A lone tyrosine, the only one in its chain, sat on a strand near the C terminus of our target, between an aspartate and an arginine. That strand and a neighboring helix formed the site we will be looking at. The target was PurS, a subunit of phosphoribosylformylglycinamidine synthase from an Armatimonadota bacterium, and the binder was a 76-residue minibinder.

Here is the target: MPKITIHVTPKQTILDAQGRTVQDALHSLGFVGADNVRIGRHIELNLPDTVDAATATSQAKAMCDKLLANPVTEDYRVEVQS

And here is the starting design: SRAERRAYEFIAEVKRASGGRVKGRLFYDAEQDYYEADFRYDGDDEDRKEIRRIAEKYGAKIEREMKNFVFPELSN

Co-folded model of the target and the binder:
């Protein structure tokens, strides 16, 4: 059963408001050196055993392109473990 | 895509050459638009030599001390 792990993060060129909020909070707690804080999502799912790794990767890309990631503001990385 | 297929076939050949012992993971990175393979195994030098030989056959870029094998997408 292929296991799909997906990480979705804001593009480096896009303002990450959540990351900035977290960075400011960290500074308030004394971690003043924390910089470039980025907040993303970790998504896991399984596909049926009838799906090979190449097909699983293509389907995962499609899931990201159609739903899981905003193509304008986010990048993603897909791992397929079969 | 051609890069995806090459990466998958590379992983499959490494697994076959090791009798199923050396298994790879396949990644796709949308920021860099490439496919990447890596392998988890117990550091056998013969495995590293065989993985390098097969990686060269499939045109992989070898990175991070033979831990990562990168297949960029070809684009216009």
């Amino acid at each position: 059963m292929p296991k799909i792990t997906i990480h979705v993060t804001p593009k480096q060129t896009i303002l990450d408001a959540q990351g900035r909020t977290v960075q400011d909070a960290l500074h308030s707690l004394g971690f003043v050196g924390a910089d470039n804080v980025r907040i993303g999502r970790h998504i896991e799912l399984n596909l049926p055993d009838t799906v090979d790794a190449a097909t699983a990767t293509s389907q995962a890309k499609a899931m990201c392109d159609k739903l899981l990631a905003n193509p304008v503001t986010e990048d993603y990385r897909v791992e397929v473990q079969s | 895509s051609r890069a995806e297929r090459r990466a998958y076939e590379f992983i499959a050949e490494v697994k076959r050459a090791s009798g199923g012992r050396v298994k790879g993971r396949l990644f796709y990175d949308a920021e860099q638009d490439y496919y990447e393979a890596d392998f988890r195994y117990d550091g056998d030098d013969e495995d590293r030599k065989e993985i390098r030989r097969i990686a060269e056959k499939y045109g992989a870029k070898i990175e991070r001390e033979m831990k990562n094998f990168v297949f960029p997408e070809l684009s216009n």

Nothing was measured: the structures were predicted, and each change in binding reflected how the prediction model scored that variant's interface. Every variant was made from the best design up to that point, which I will call the baseline.

## Variant 1: E36V

We begin with E36V, which was inferior to the starting design by the score. On the binder's second strand, a negative charge gave way to a small, branched hydrophobic side chain. Neither design could be placed reliably on the target, so I have no contacts to explain the loss.

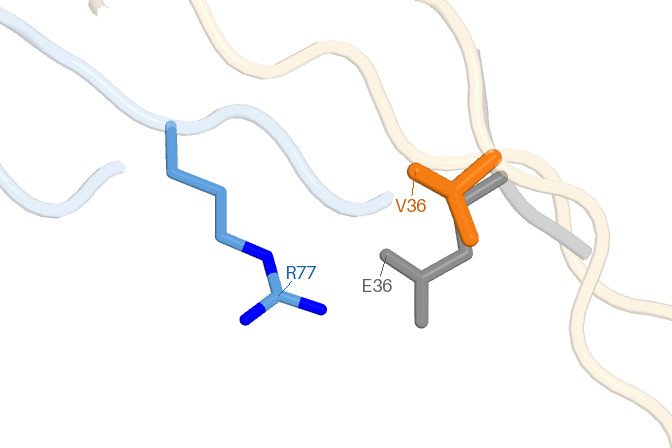
E36V is shown with target Arg77, with the old side chain in gray, the new one in orange and the target in blue. Only one of the repeated predictions is pictured each time, with dashes for its possible hydrogen bonds; the text goes by what most predictions agree on, which may be fewer bonds.

## Variant 2: F27M

F27M came out level by the score. A flexible methionine replaced an aromatic ring on the binder's first strand, keeping the position hydrophobic. The docking stayed uncertain, and the replacement was not kept.

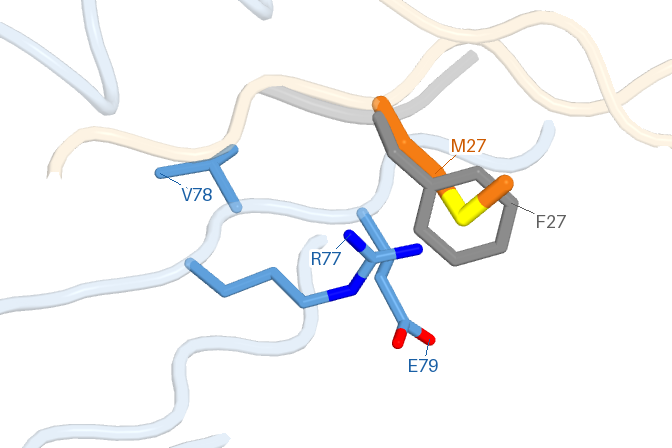
F27M is shown beside target Arg77, Val78 and Glu79.

## Variant 3: L26P

Next door on that strand, L26P was inferior by the score. Proline lacks a backbone NH and fits poorly in most strands, so it may have disturbed the binder's sheet, although there was no trustworthy complex to check this against.

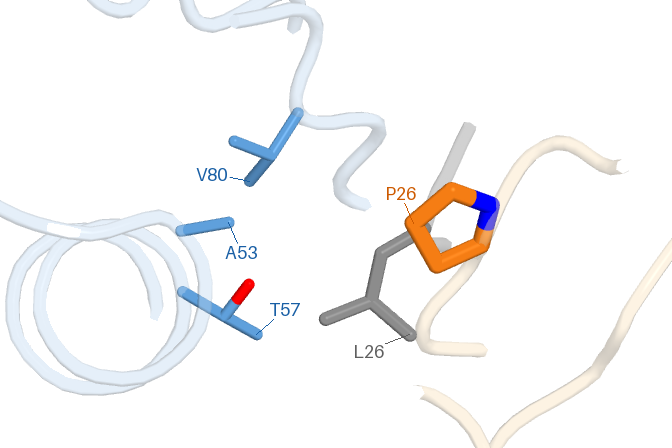
L26P appears with target Ala53, Thr57 and Val80.

## Variant 4: Y34E

With Y34E, the score was essentially unchanged. Exchanging an aromatic ring for a carboxylate on the binder's second strand left its placement unresolved, and the starting design remained the baseline.

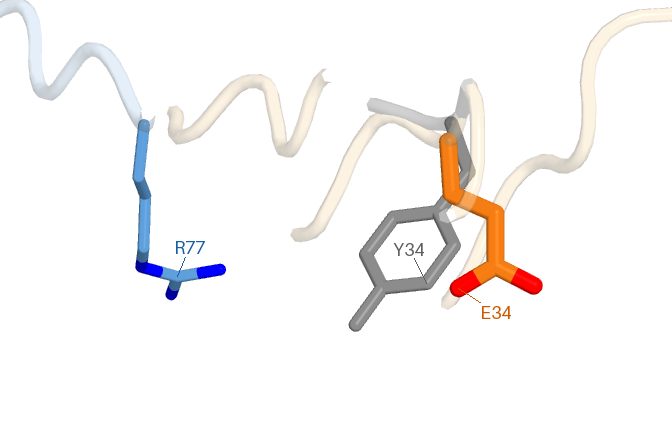
Y34E is drawn with target Arg77.

## Variant 5: L26D

L26D proved inferior by the score. Aspartate, like proline, is a poor strand former, and it also put a charge where a hydrophobic side chain had been. Both results suggested that binder Leu26 supported the strand or its packing, but again no dependable contacts were available.

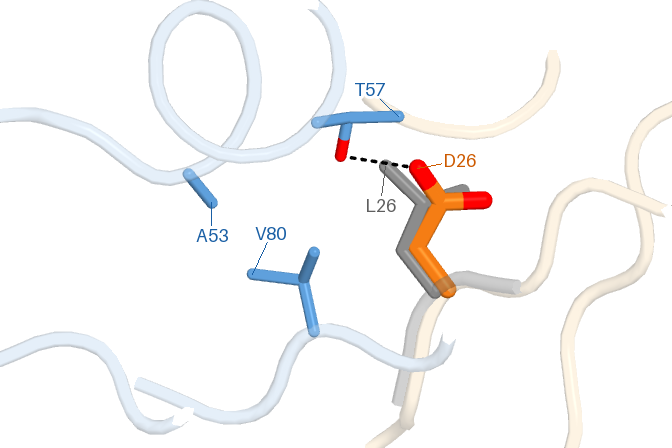
L26D is seen with target Ala53, Thr57 and Val80.

## Variant 6: R25N

By the score, R25N was equivalent to the baseline. A long, positive side chain on the binder's first strand became short and neutral. No clear binding mode emerged, and the arginine stayed.

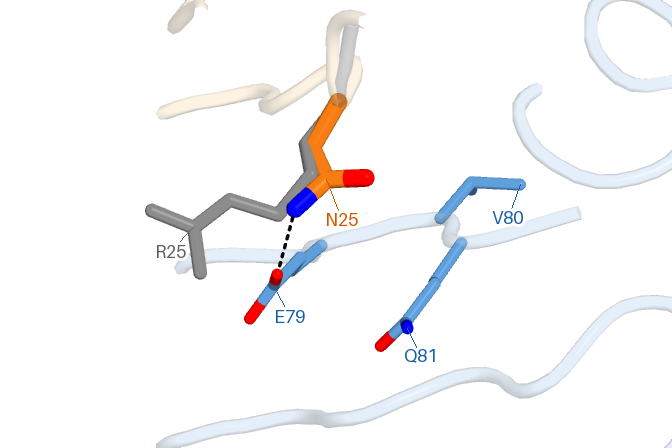
R25N is shown near target Glu79, Val80 and Gln81.

## Variant 7: Y8F

Y8F, in the binder's first helix, was on a par with the baseline by the score. It removed only the tyrosine's hydroxyl, and with or without that group the binder found no definite position on the target.

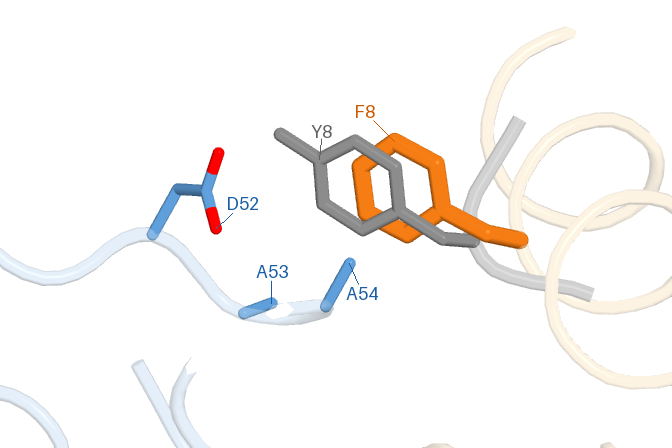
Y8F appears beside target Asp52, Ala53 and Ala54.

## Variant 8: Y28E

Back on the binder's first strand, Y28E was inferior by the score. A broad aromatic surface was traded for a flexible acid. That may have cost some packing, though both complexes were too uncertain to say where.

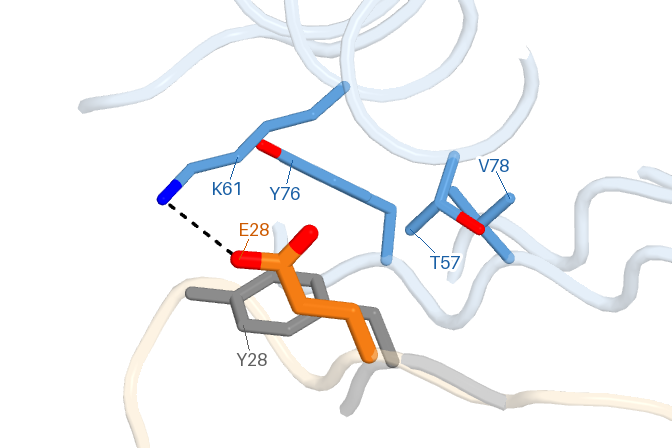
Y28E is drawn with target Thr57, Lys61, Tyr76 and Val78.

## Variant 9: Y8F+E31A

The pair Y8F+E31A left the score about where it was. Since Y8F alone had been neutral, trimming a glutamate in a binder loop to alanine apparently added little. The docking was still unsettled, and neither replacement was retained.

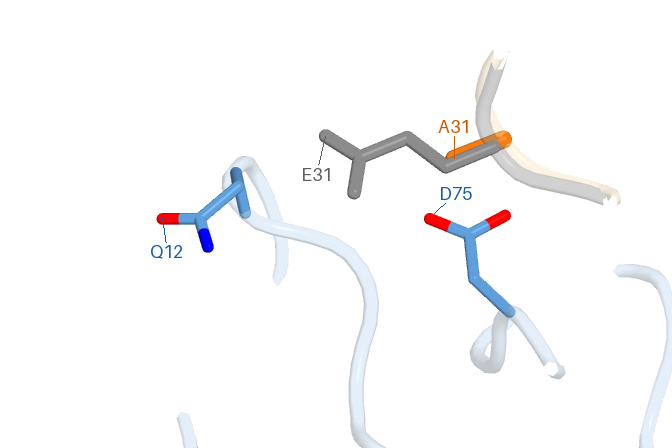
E31A is shown with target Gln12 and Asp75.

## Variant 10: Y8W

Y8W was superior by the score and became the baseline. For the first time, the binder had a well-defined predicted position. Its new Trp8 lay against target Ala53 and Val80 and formed a hydrogen bond with target Thr57.

Notice that Ala53 belonged to the target's helix and Val80 to its strand, so a single side chain reached both. Tryptophan offers a larger nonpolar face than tyrosine or phenylalanine, along with a ring NH that can donate a hydrogen bond. That combination probably anchored the binder where the smaller rings had not.

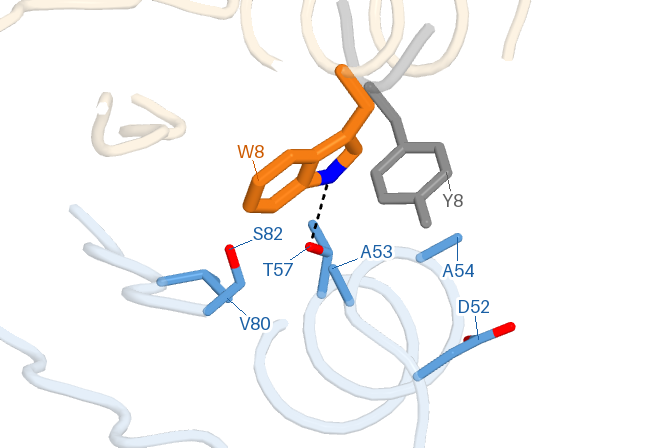
Y8W is shown among target Asp52, Ala53, Ala54, Thr57, Val80 and Ser82.

## Variant 11: A30G+E36D

Against this baseline, A30G+E36D was inferior by the score and was dropped. In the binder's loop, Gly30 kept the main-chain hydrogen bond to target Tyr76, our lone tyrosine, but lost the packing that alanine had made against it. Binder Asp36 preserved the glutamate's salt bridge to target Arg77. Farther away, the hydrogen bond between binder Trp8 and target Thr57 disappeared.

A looser loop or a shorter acid could each have shifted the binder. Because the two arrived together, we cannot assign the loss to either.

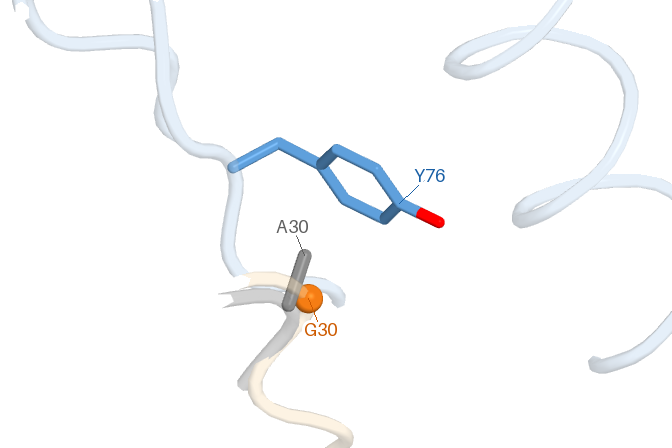
A30G is seen beside target Tyr76.

## Variant 12: E4P

E4P, near the start of the binder's first helix, was superior by the score and was carried forward. Pro4 rested against target Thr57, as the glutamate had, so the contact changes lay elsewhere. Binder Trp8 gained a hydrogen bond to the backbone of target Ala53 and a contact with Ala54. Binder Tyr35 now touched target Thr57, while giving up a hydrogen bond to target Lys61.

Proline is often tolerated in a helix's first turn, where its missing NH costs little. Here its compact, rigid ring may have let the helix settle more snugly against the target.

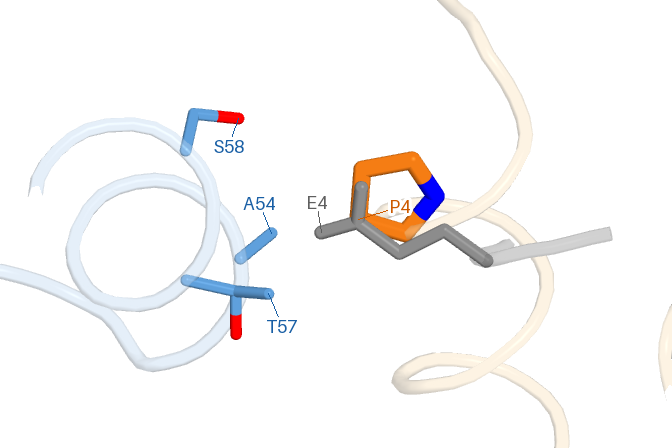
E4P appears with target Ala54, Thr57 and Ser58.

## Variant 13: A30S+E56R

By the score, A30S+E56R was superior, and both replacements entered the baseline. Binder Ser30 retained alanine's main-chain hydrogen bond and packing with target Tyr76. It added hydrogen bonds to target Asp75 and to the Tyr76 backbone, as one might expect of a small hydroxyl beside a polar strand.

Position 56, in the binder's second helix, made no lasting contact with the target as either glutamate or arginine. Serine was therefore the likelier contributor, but it was never tried alone, and the charge reversal could have acted indirectly.

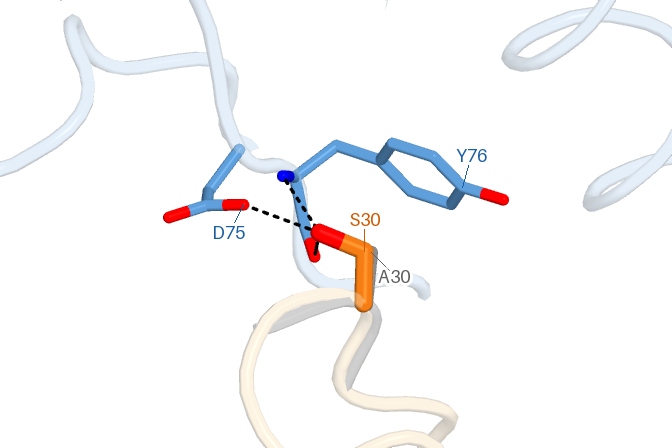
A30S is drawn with target Asp75 and Tyr76.

## Variant 14: Q32R+P72S

Q32R+P72S turned out inferior by the score, so the baseline stood. Position 32 lay in a binder loop and position 72 on its fourth strand. Neither engaged the target consistently before or after, so the contacts did not explain the result.

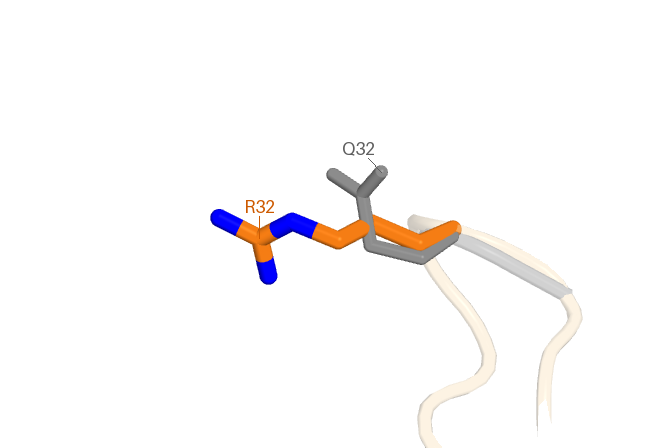
Q32R is shown, with no target residue near enough to draw.

## Variant 15: Q32R

On its own, Q32R was level with the baseline by the score and was not adopted. Arginine, like glutamine, formed no persistent contact with the target. This pointed to P72S, alone or in combination, as the source of the previous loss, perhaps because proline's rigidity helped hold the binder's shape.

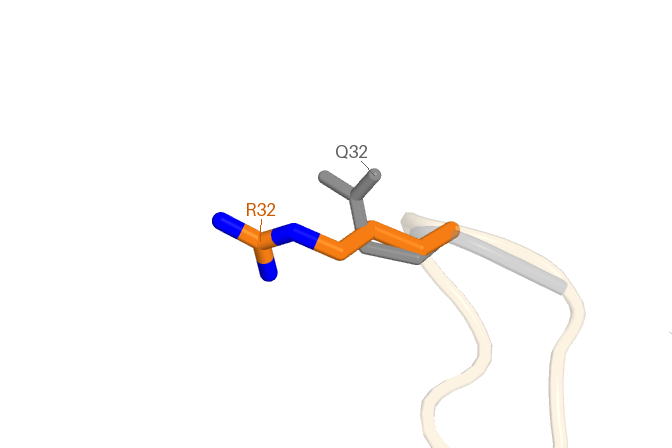
Q32R appears without target residues, none being close enough to include.

## Variant 16: R25K+S75N

R25K+S75N made no real difference to the score, and the baseline was retained. Binder Lys25 maintained the arginine's salt bridge to target Glu79 and also leaned against that residue. Binder position 75, in the terminal loop, had no stable contact with the target in either form.

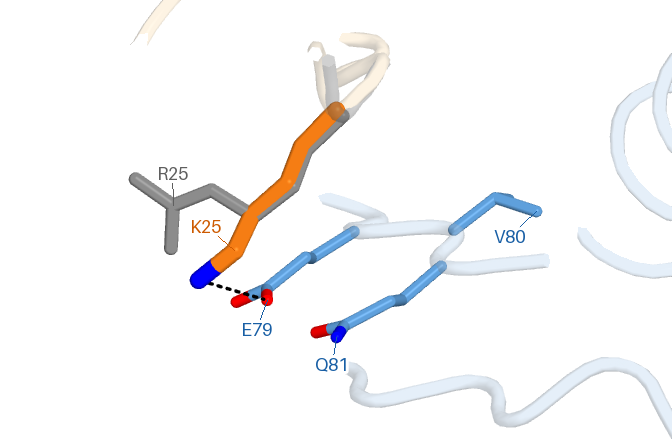
R25K is shown with target Glu79, Val80 and Gln81.

## Variant 17: R25K

Taken alone, R25K was equivalent by the score and was not kept. Lysine again paired with target Glu79, and its extra packing brought no evident benefit. Either positive side chain seemed adequate here, which also suggested that S75N had been close to neutral.

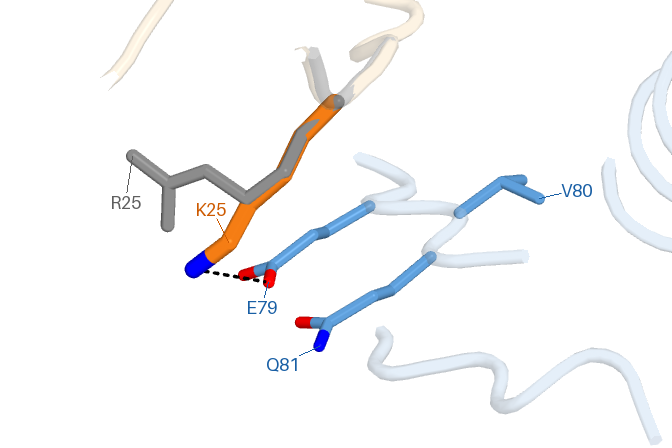
R25K is seen next to target Glu79, Val80 and Gln81.

## Variant 18: W8F

W8F was inferior by the score, and the tryptophan stayed. Binder Phe8 still touched target Ala53 and Ala54, but it no longer reached Val80 or Ser82, and the hydrogen bonds to Thr57 and the Ala53 backbone were gone. Binder Leu26 picked up a contact with target Ala53, while binder Pro4 lost its contact with Thr57.

Phenylalanine is smaller and has no side-chain donor. The result supported the idea that this spot rewarded tryptophan's reach and hydrogen bonding, though it could not separate the two.

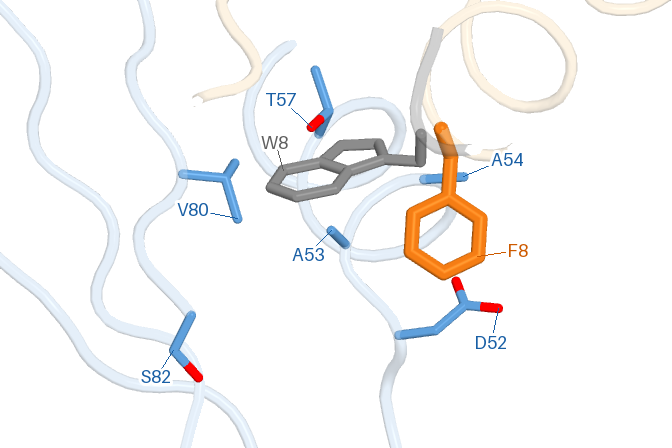
W8F is drawn among target Asp52, Ala53, Ala54, Thr57, Val80 and Ser82.

## The final design

The best design overall was variant 13, carrying E4P+Y8W+A30S+E56R. It was far superior to the start by the score, and its interface was predicted with confidence.

Here is its sequence: SRAPRRAWEFIAEVKRASGGRVKGRLFYDSEQDYYEADFRYDGDDEDRKEIRRIARKYGAKIEREMKNFVFPELSN

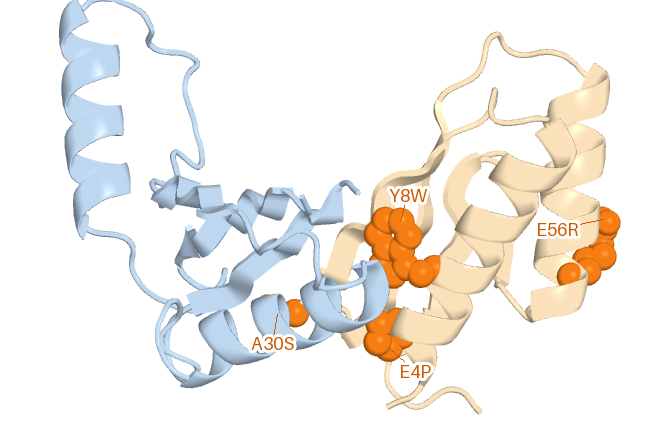
The whole final complex is shown with the target in pale blue, the binder in pale orange and the side chains that differ from the start as orange spheres.

So what did this target want from a binder? The predictions most clearly favored tryptophan at binder position 8, spanning the target's helix and strand and hydrogen bonding to Ala53 and Thr57. Nearby, they preferred proline to glutamate at position 4. They also favored main-chain pairing along the target's strand, with binder Leu26, Tyr28 and Ser30 meeting target Val80, Val78 and Tyr76, respectively. A small hydroxyl appeared to suit position 30, although that gain came together with E56R.

Around this core, the modelled interface used aromatic packing and complementary charges. Binder Phe27 lay over target Arg77 and Glu79, and binder Tyr28 against target Lys61 and Tyr76. The binder's Arg5 and Arg25 paired with target Asp52 and Glu79, with lysine serving equally at 25. Its Asp29 and Glu36 met target Arg77, and its Glu73 met target Lys61.

As for what to avoid, the predictions disfavored a smaller ring at binder position 8 and the pairs A30G+E36D and Q32R+P72S. With less certainty, because the binder had not yet found a clear position, they also disfavored proline or aspartate at 26, glutamate at 28 and valine at 36.